Researcher: The target is a winged helix-turn-helix domain-containing protein from Enterobacteriaceae.

Target sequence: AKKKKKKPLELRELVVRVKNLLWRIDLARPTPQNASENCYMFSGYCLNVMNHTLEHNGEAIKLTRAEYELLLAFVTNPGKVLHRERLLRMLSARRVETPDLRTIDVLVRRLRHKITPELLVTQHGEGYFLASEVY

Starting nanobody: QVQLQESGGGLVQAGGSLRLSCAASGSISSFNPLTWYRQAPGKQREWVATMLRSGTVYYASSVEGRFTLSRDNAKNTVYLQMNSLKPEDTAVYYCNLIRRKRSYWGQGTQVTVSS

In silico complex, binder last:
């Protein structure tokens, strides 16, 4: 079976639903109020693409629009090293003001302060990736 | 509270092998992910390899093909098999295990690869 002719940008809600059907969801511990089909689940976090919020165990984590879009780029590309130039283009396509590559590094640092920092891995000279399964 | 202890480091000639161990004082089956980092003198800490609960393993490009990350849940131990070692692999190696939002670190073990 060919996996993954996914439509990453236009149909994020459909991707979440398809992912839930094709991949095992986290076995035991959905957050009680996040049974929504519109979340990306990773390492106990729930990123809700309908209301642009992040939660962990029911506890809300505030994200700026830029941080949300950066995290979304990672959760839609789990395990892939995303070069800073690619991240810049992805965020610019989402109308996030990103004037240069250093903006990506600042945003990654900010996001590391808001989630378990070791989940966002720097691969020297190449970029960043999310070290988590995503459901 | 889980305590982590790395071992297996030492001095080795280029081309040699070492196996690092990270022993936990309690069960490691609930941790996700499991990661090795290293830090050479005067440099920032560098990611080496990560294992997810699914069994998927990611490696830094500088070590892929030479290093193998594995786990033994019965022994509560994470391993890093390092083959074909190079002088640039010289560093203190740290294991890191994550459970929920908490990150646990070992004290590190020194690996020195002489040319």

Modeller: All structures and binding outcomes here are computed predictions, not measurements.

Researcher: Numbering each chain sequentially, binder K101 rests against target Y45 and H56. How is binding affected by K to R at position 101?

Modeller: Negatively, by prediction. The charge is conserved, but no reliable pose emerges, so contacts cannot explain the loss.

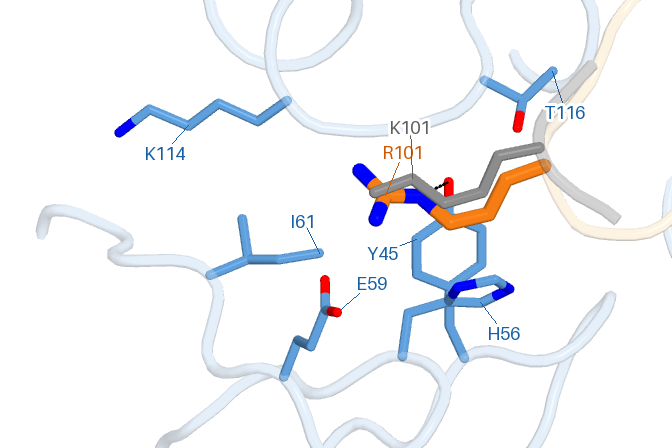
K to R at position 101 near target Y45 and H56, with the old side chain gray, the new one orange and target residues blue. In every panel, a dashed line is a polar contact in that particular model; the text goes by what most predictions agree on, which may be fewer bonds.

Researcher: Binder P33 touches target L119, and I98 touches target T116, E118 and L119. Does P to F at position 33 with I to R at position 98 make a better binder than the parent?

Modeller: No, it is predicted to be far poorer, with no dependable pose. Either larger side chain might crowd the area around target L119.

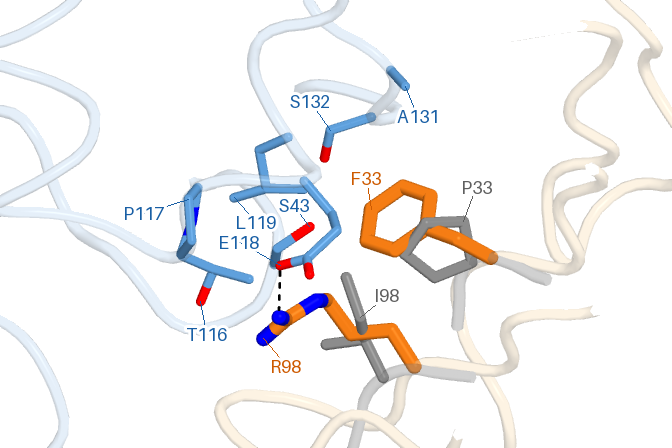
P to F at position 33 and I to R at position 98, near target T116, E118 and L119.

Researcher: Binder Y58 lies against target G79 and F129. Does Y to A at position 58 improve or worsen binding?

Modeller: It greatly worsens predicted binding. The pose is uncertain, but a methyl group probably cannot replace the ring's broad contact with target F129.

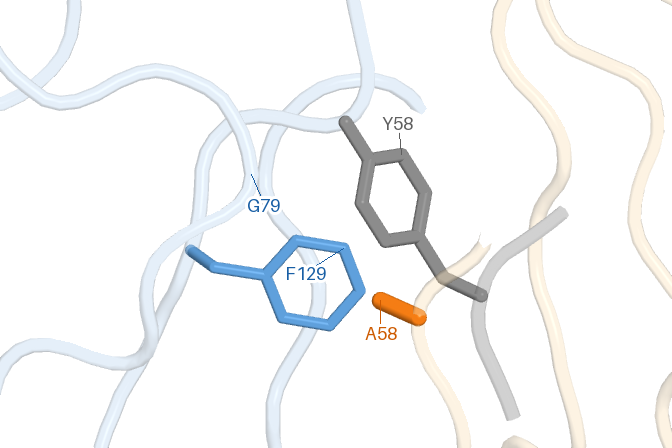
Y to A at position 58, beside target G79 and F129.

Researcher: Binder N32 hydrogen-bonds to target E133, while R100 grazes target H56. What is the impact of N to D at position 32 with R to G at position 100?

Modeller: Predicted binding strength increases greatly, and this design becomes the parent. D32 has no stable contact and binder S54 stops packing against target E133, but the G100 backbone hydrogen-bonds to target T116. Glycine's flexibility may allow that approach, though neither mutation can be credited alone.

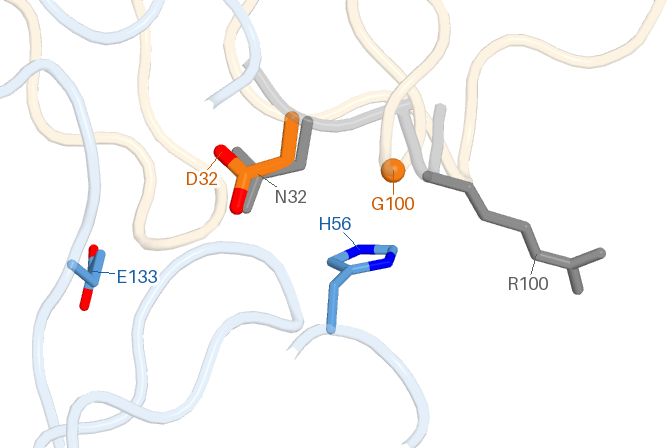
N to D at position 32 and R to G at position 100, with target H56 and E133.

Researcher: Binder G100 now bonds to target T116, and K101 touches target H56. What's the verdict on G to S at position 100 with K to I at position 101?

Modeller: No real change is predicted, so the parent stays. S100 brushes target S43 and G44. I101 packs against target G44, Y45 and H56, and its backbone bonds to T116 and the S43 backbone, perhaps compensating for glycine's lost bond.

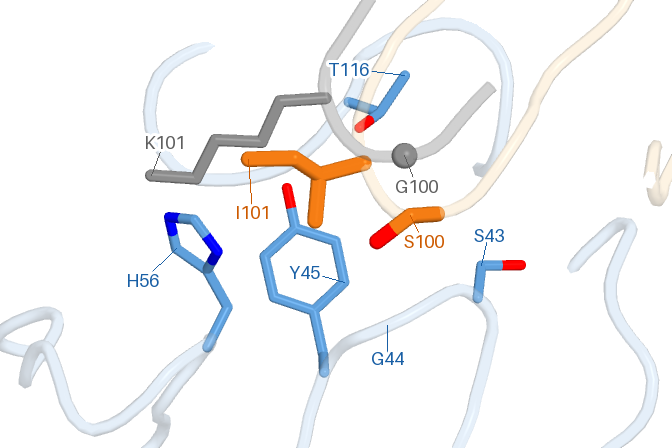
G to S at position 100 and K to I at position 101, near target S43, Y45, H56 and T116.

Researcher: From those same contacts, how does binding respond to G to P at position 100 with K to R at position 101?

Modeller: Very negatively, as modelled. R101 hydrogen-bonds to target H56 and forms a salt bridge with E59, but P100 only skims target S43 and H56, losing the T116 bond. Proline's rigid backbone, which lacks an amide hydrogen, may be responsible.

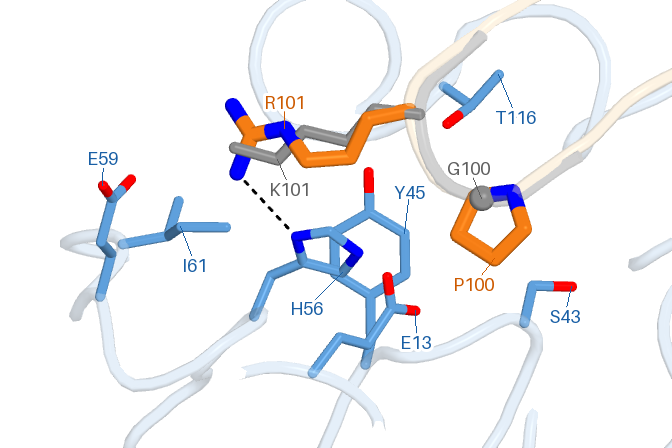
G to P at position 100 and K to R at position 101, near target H56, E59 and T116, with the old binder overlaid on the new pose.

Researcher: Binder P33 meets target L119, and L52 covers target A131, S132 and E133. Does P to L at position 33 with L to H at position 52 beat the parent?

Modeller: No, expected binding is much poorer, and no trustworthy pose emerges. Polar histidine may suit leucine's site badly, but the two effects cannot be separated.

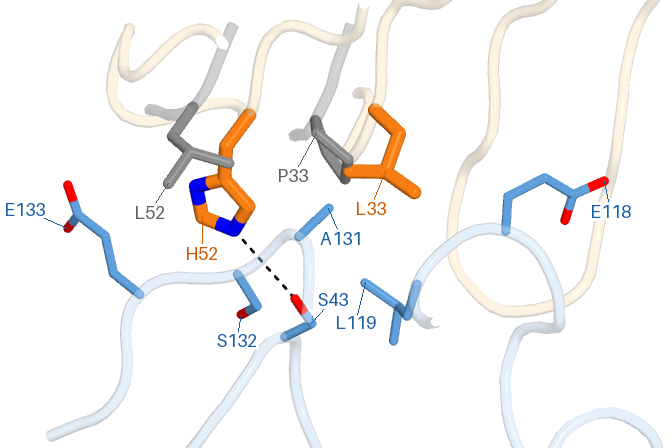
P to L at position 33 and L to H at position 52, near target L119, A131 and E133.

Researcher: Binder T50 just reaches target A131, which L52 also contacts. Does T to R at position 50 with L to I at position 52 help or hurt?

Modeller: It hurts predicted binding badly, leaving the pose unresolved. Arginine may be too large here, or isoleucine's branching may spoil the fit.

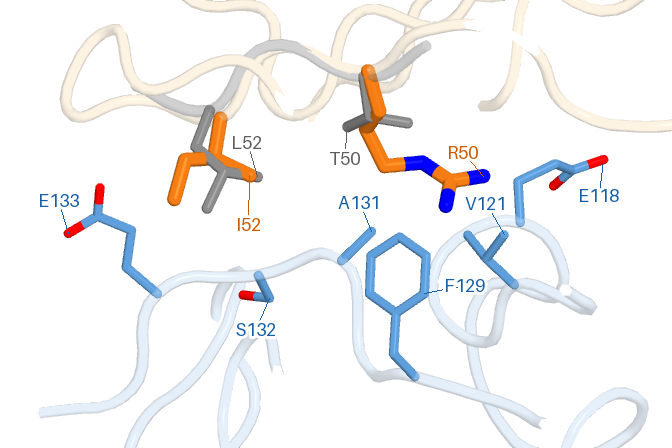
T to R at position 50 and L to I at position 52, overlaid on the parent's pose near target F129, A131 and E133.

Researcher: Binder P33 sits against target L119. What does P to A at position 33 do to binding strength?

Modeller: Computed strength increases, making this the parent. A33 packs against target A131, and binder D32 now meets target S43. Removing proline's constraint may let the loop settle better.

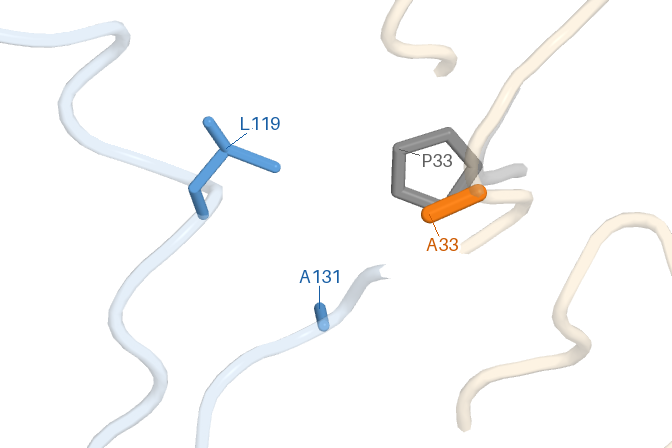
P to A at position 33, with target L119 and A131.

Researcher: Binder V57 has no lasting contact, and K101 touches target H56. What's the verdict on V to L at position 57 with K to R at position 101?

Modeller: Indifferent: predicted binding is similar, and neither is kept. L57 stays unengaged. R101 contacts target Y45, H56 and I61, pairs with E59 and bonds to the K114 backbone. Those additions bring no evident benefit, possibly because exposed polar contacts compete with water.

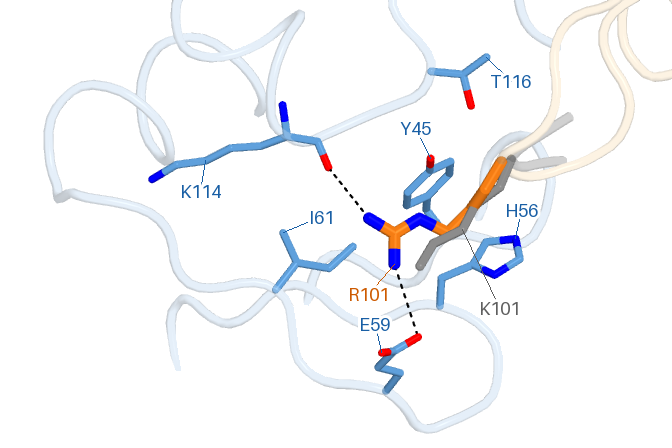
K to R at position 101, among target Y45, H56, E59, I61 and K114.

Researcher: Binder A33 touches target A131. How is binding affected by A to L at position 33?

Modeller: Negatively, in the prediction. L33 reaches target E118 and L119, and binder S61 bonds to target Q123 and E126. However, binder I98 loses target L119, and binder W47 loses target Q123. L33 and I98 may compete for space.

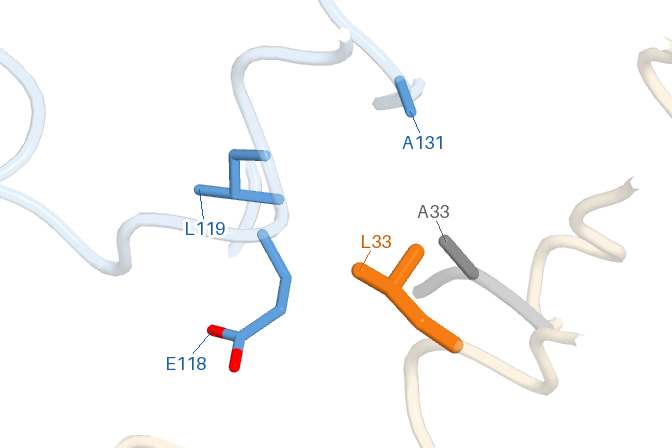
A to L at position 33, near target E118, L119 and A131.

Researcher: Binder I98 packs against target E118 and L119. Is the design with I to S at position 98 better than the parent?

Modeller: No, it is predicted to bind far more weakly. S98 only grazes target T116 and E118. Binder Y37 gains contact with E118, while binder S54 loses its backbone bond to target E133. Small, polar serine probably leaves a packing gap.

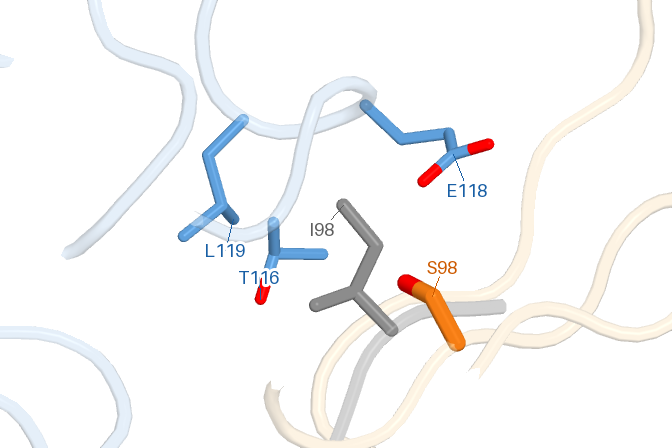
I to S at position 98, near target T116, E118 and L119.

Researcher: With binder I98 on that patch and K101 on target H56, does I to S at position 98 plus K to R at position 101 improve or worsen binding?

Modeller: It sharply worsens modelled binding. S98 scarcely reaches target T116. R101 meets target Y45 and H56, and binder Y37 meets target E118, apparently without replacing the lost packing.

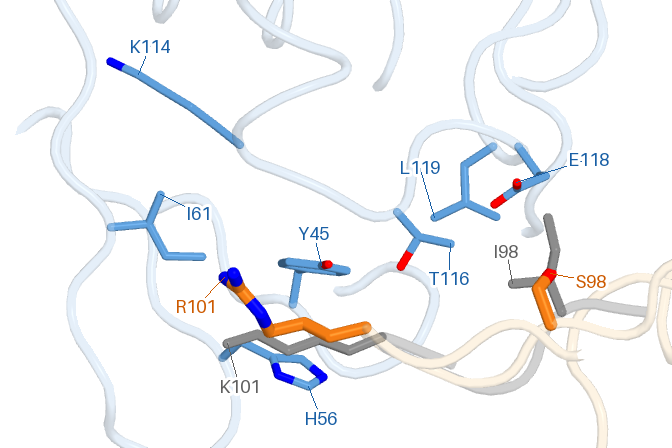
I to S at position 98 and K to R at position 101, with target Y45, H56, E118 and L119.

Researcher: Binder L52 covers target A131 through E133, I98 meets target E118 and L119, and G100 bonds to target T116. What is the impact of L to R at position 52, I to V at position 98 and G to K at position 100?

Modeller: Predicted strength falls steeply, and the pose changes. R52 pairs with target E37 and bonds to the C39 and Y135 backbones, V98 touches target C39, and the K100 backbone bonds to target N48. Disturbing several anchors together probably undermines the original fit.

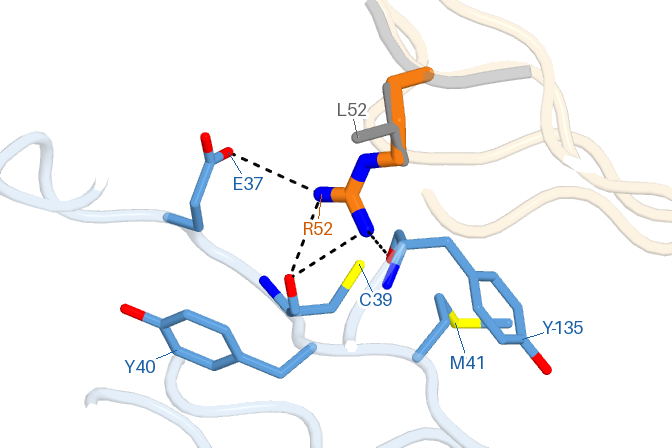
L to R at position 52, near target E37, C39 and Y135, with the old binder overlaid on the new pose.

Researcher: Binder T50 brushes target F129 and A131, and N96 rests on target E118. What's the verdict on T to L at position 50 with N to H at position 96?

Modeller: Unfavorable: weaker predicted binding. L50 packs against target A131, H96 retains target E118, and binder W47 bonds to the target T122 backbone. These contacts don't explain the decline.

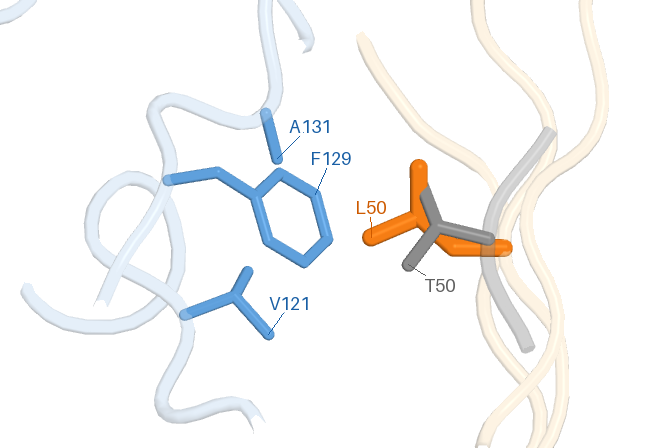
T to L at position 50, near target V121, F129 and A131.

Researcher: Binder S30 has no stable contact, A33 touches target A131, and I98 meets target E118 and L119. How do S to N at position 30, A to L at position 33 and I to S at position 98 affect binding?

Modeller: Positively, by prediction, and this becomes the parent. N30 remains unengaged, L33 covers target E118 and L119, and S98 hydrogen-bonds to E118. Binder T56 bonds to target E133, and binder S61 to target Q123 and E126, while binder D32, W47 and S54 give up some contact.

The mutations at 33 and 98 each hurt alone. Together, serine may make room for leucine while leucine replaces isoleucine's packing, although a contribution from N30 cannot be excluded.

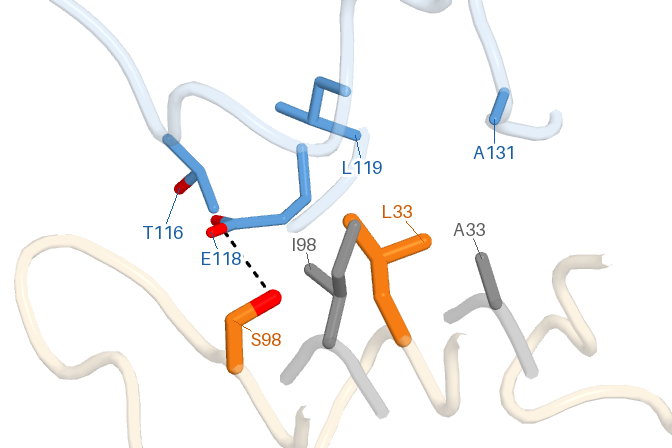
A to L at position 33 and I to S at position 98, around target E118 and L119.

Researcher: Binder L52 covers target A131 through E133, Y58 meets target G79, F129 and A131, and N96 bonds to target E118. Do L to N at position 52, Y to A at position 58 and N to G at position 96 give a better binder?

Modeller: No, a poorer one is predicted. In an altered pose, N52 bonds to target Q123 and touches F129, A58 skims target E118, V121 and A131, and G96 has no steady partner. Lost nonpolar packing plausibly contributes.

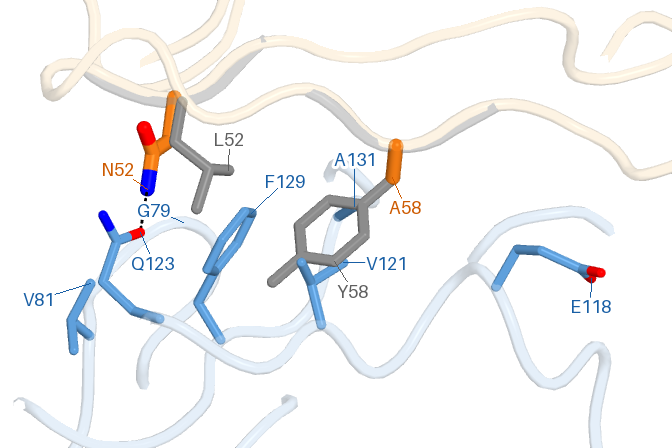
L to N at position 52 and Y to A at position 58, near target Q123 and F129, with the old binder overlaid on the new pose.

Researcher: Binder D32 lightly touches target S43. Does D to Q at position 32 improve or worsen binding?

Modeller: It worsens predicted binding. Q32 packs against target S43 and bonds to its backbone, so the contacts leave the loss unexplained.

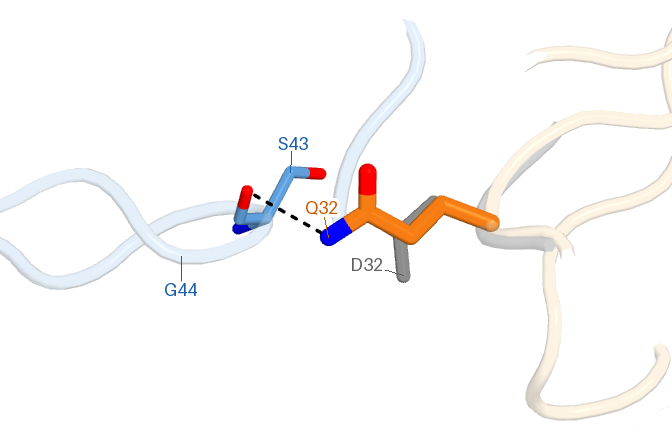
D to Q at position 32, beside target S43 and G44.

Researcher: Which design is best overall?

Modeller: The one carrying N30, D32, L33, S98 and G100, which has a confidently modelled interface and far better predicted binding than the start.

Final sequence: QVQLQESGGGLVQAGGSLRLSCAASGSISNFDLLTWYRQAPGKQREWVATMLRSGTVYYASSVEGRFTLSRDNAKNTVYLQMNSLKPEDTAVYYCNLSRGKRSYWGQGTQVTVSS

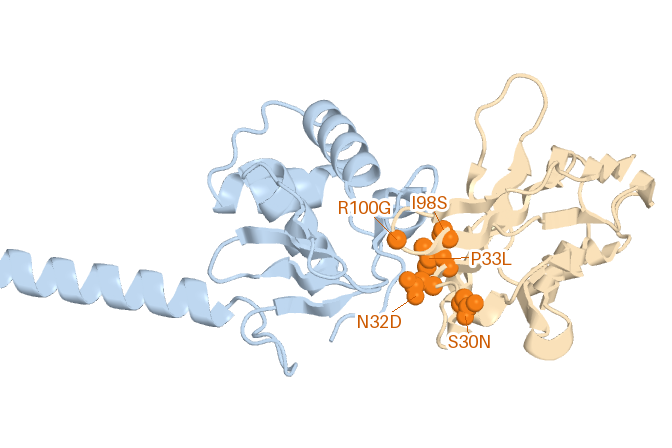
The final complex, with the target pale blue, the binder pale orange and side chains that differ from the start as orange spheres.

Researcher: What does this target want from a binder?

Modeller: The predictions favor aromatic and nonpolar packing: binder W47 against target V121 and F129, binder Y58 against target G79, F129 and A131, and binder L52 along target A131 through E133. They also favor one bulky aliphatic residue over target E118 and L119, best supplied by binder L33 paired with a small S98.

Around that packing, they favor neutral hydrogen-bonding side chains: binder N96, S98 and S103 for target E118, binder S54 and T56 for target E133, and binder S61 for target Q123 and E126. Binder G100 adds a backbone bond to target T116.

In the binder, they argue against removing the ring at 58, glutamine at 32, and making 33 and 98 both bulky or both small. Replacing L52 or putting proline at 100 also looks risky, though those mutations appear only in combinations, and arginine at 101 shows no predicted gain even when it adds contacts.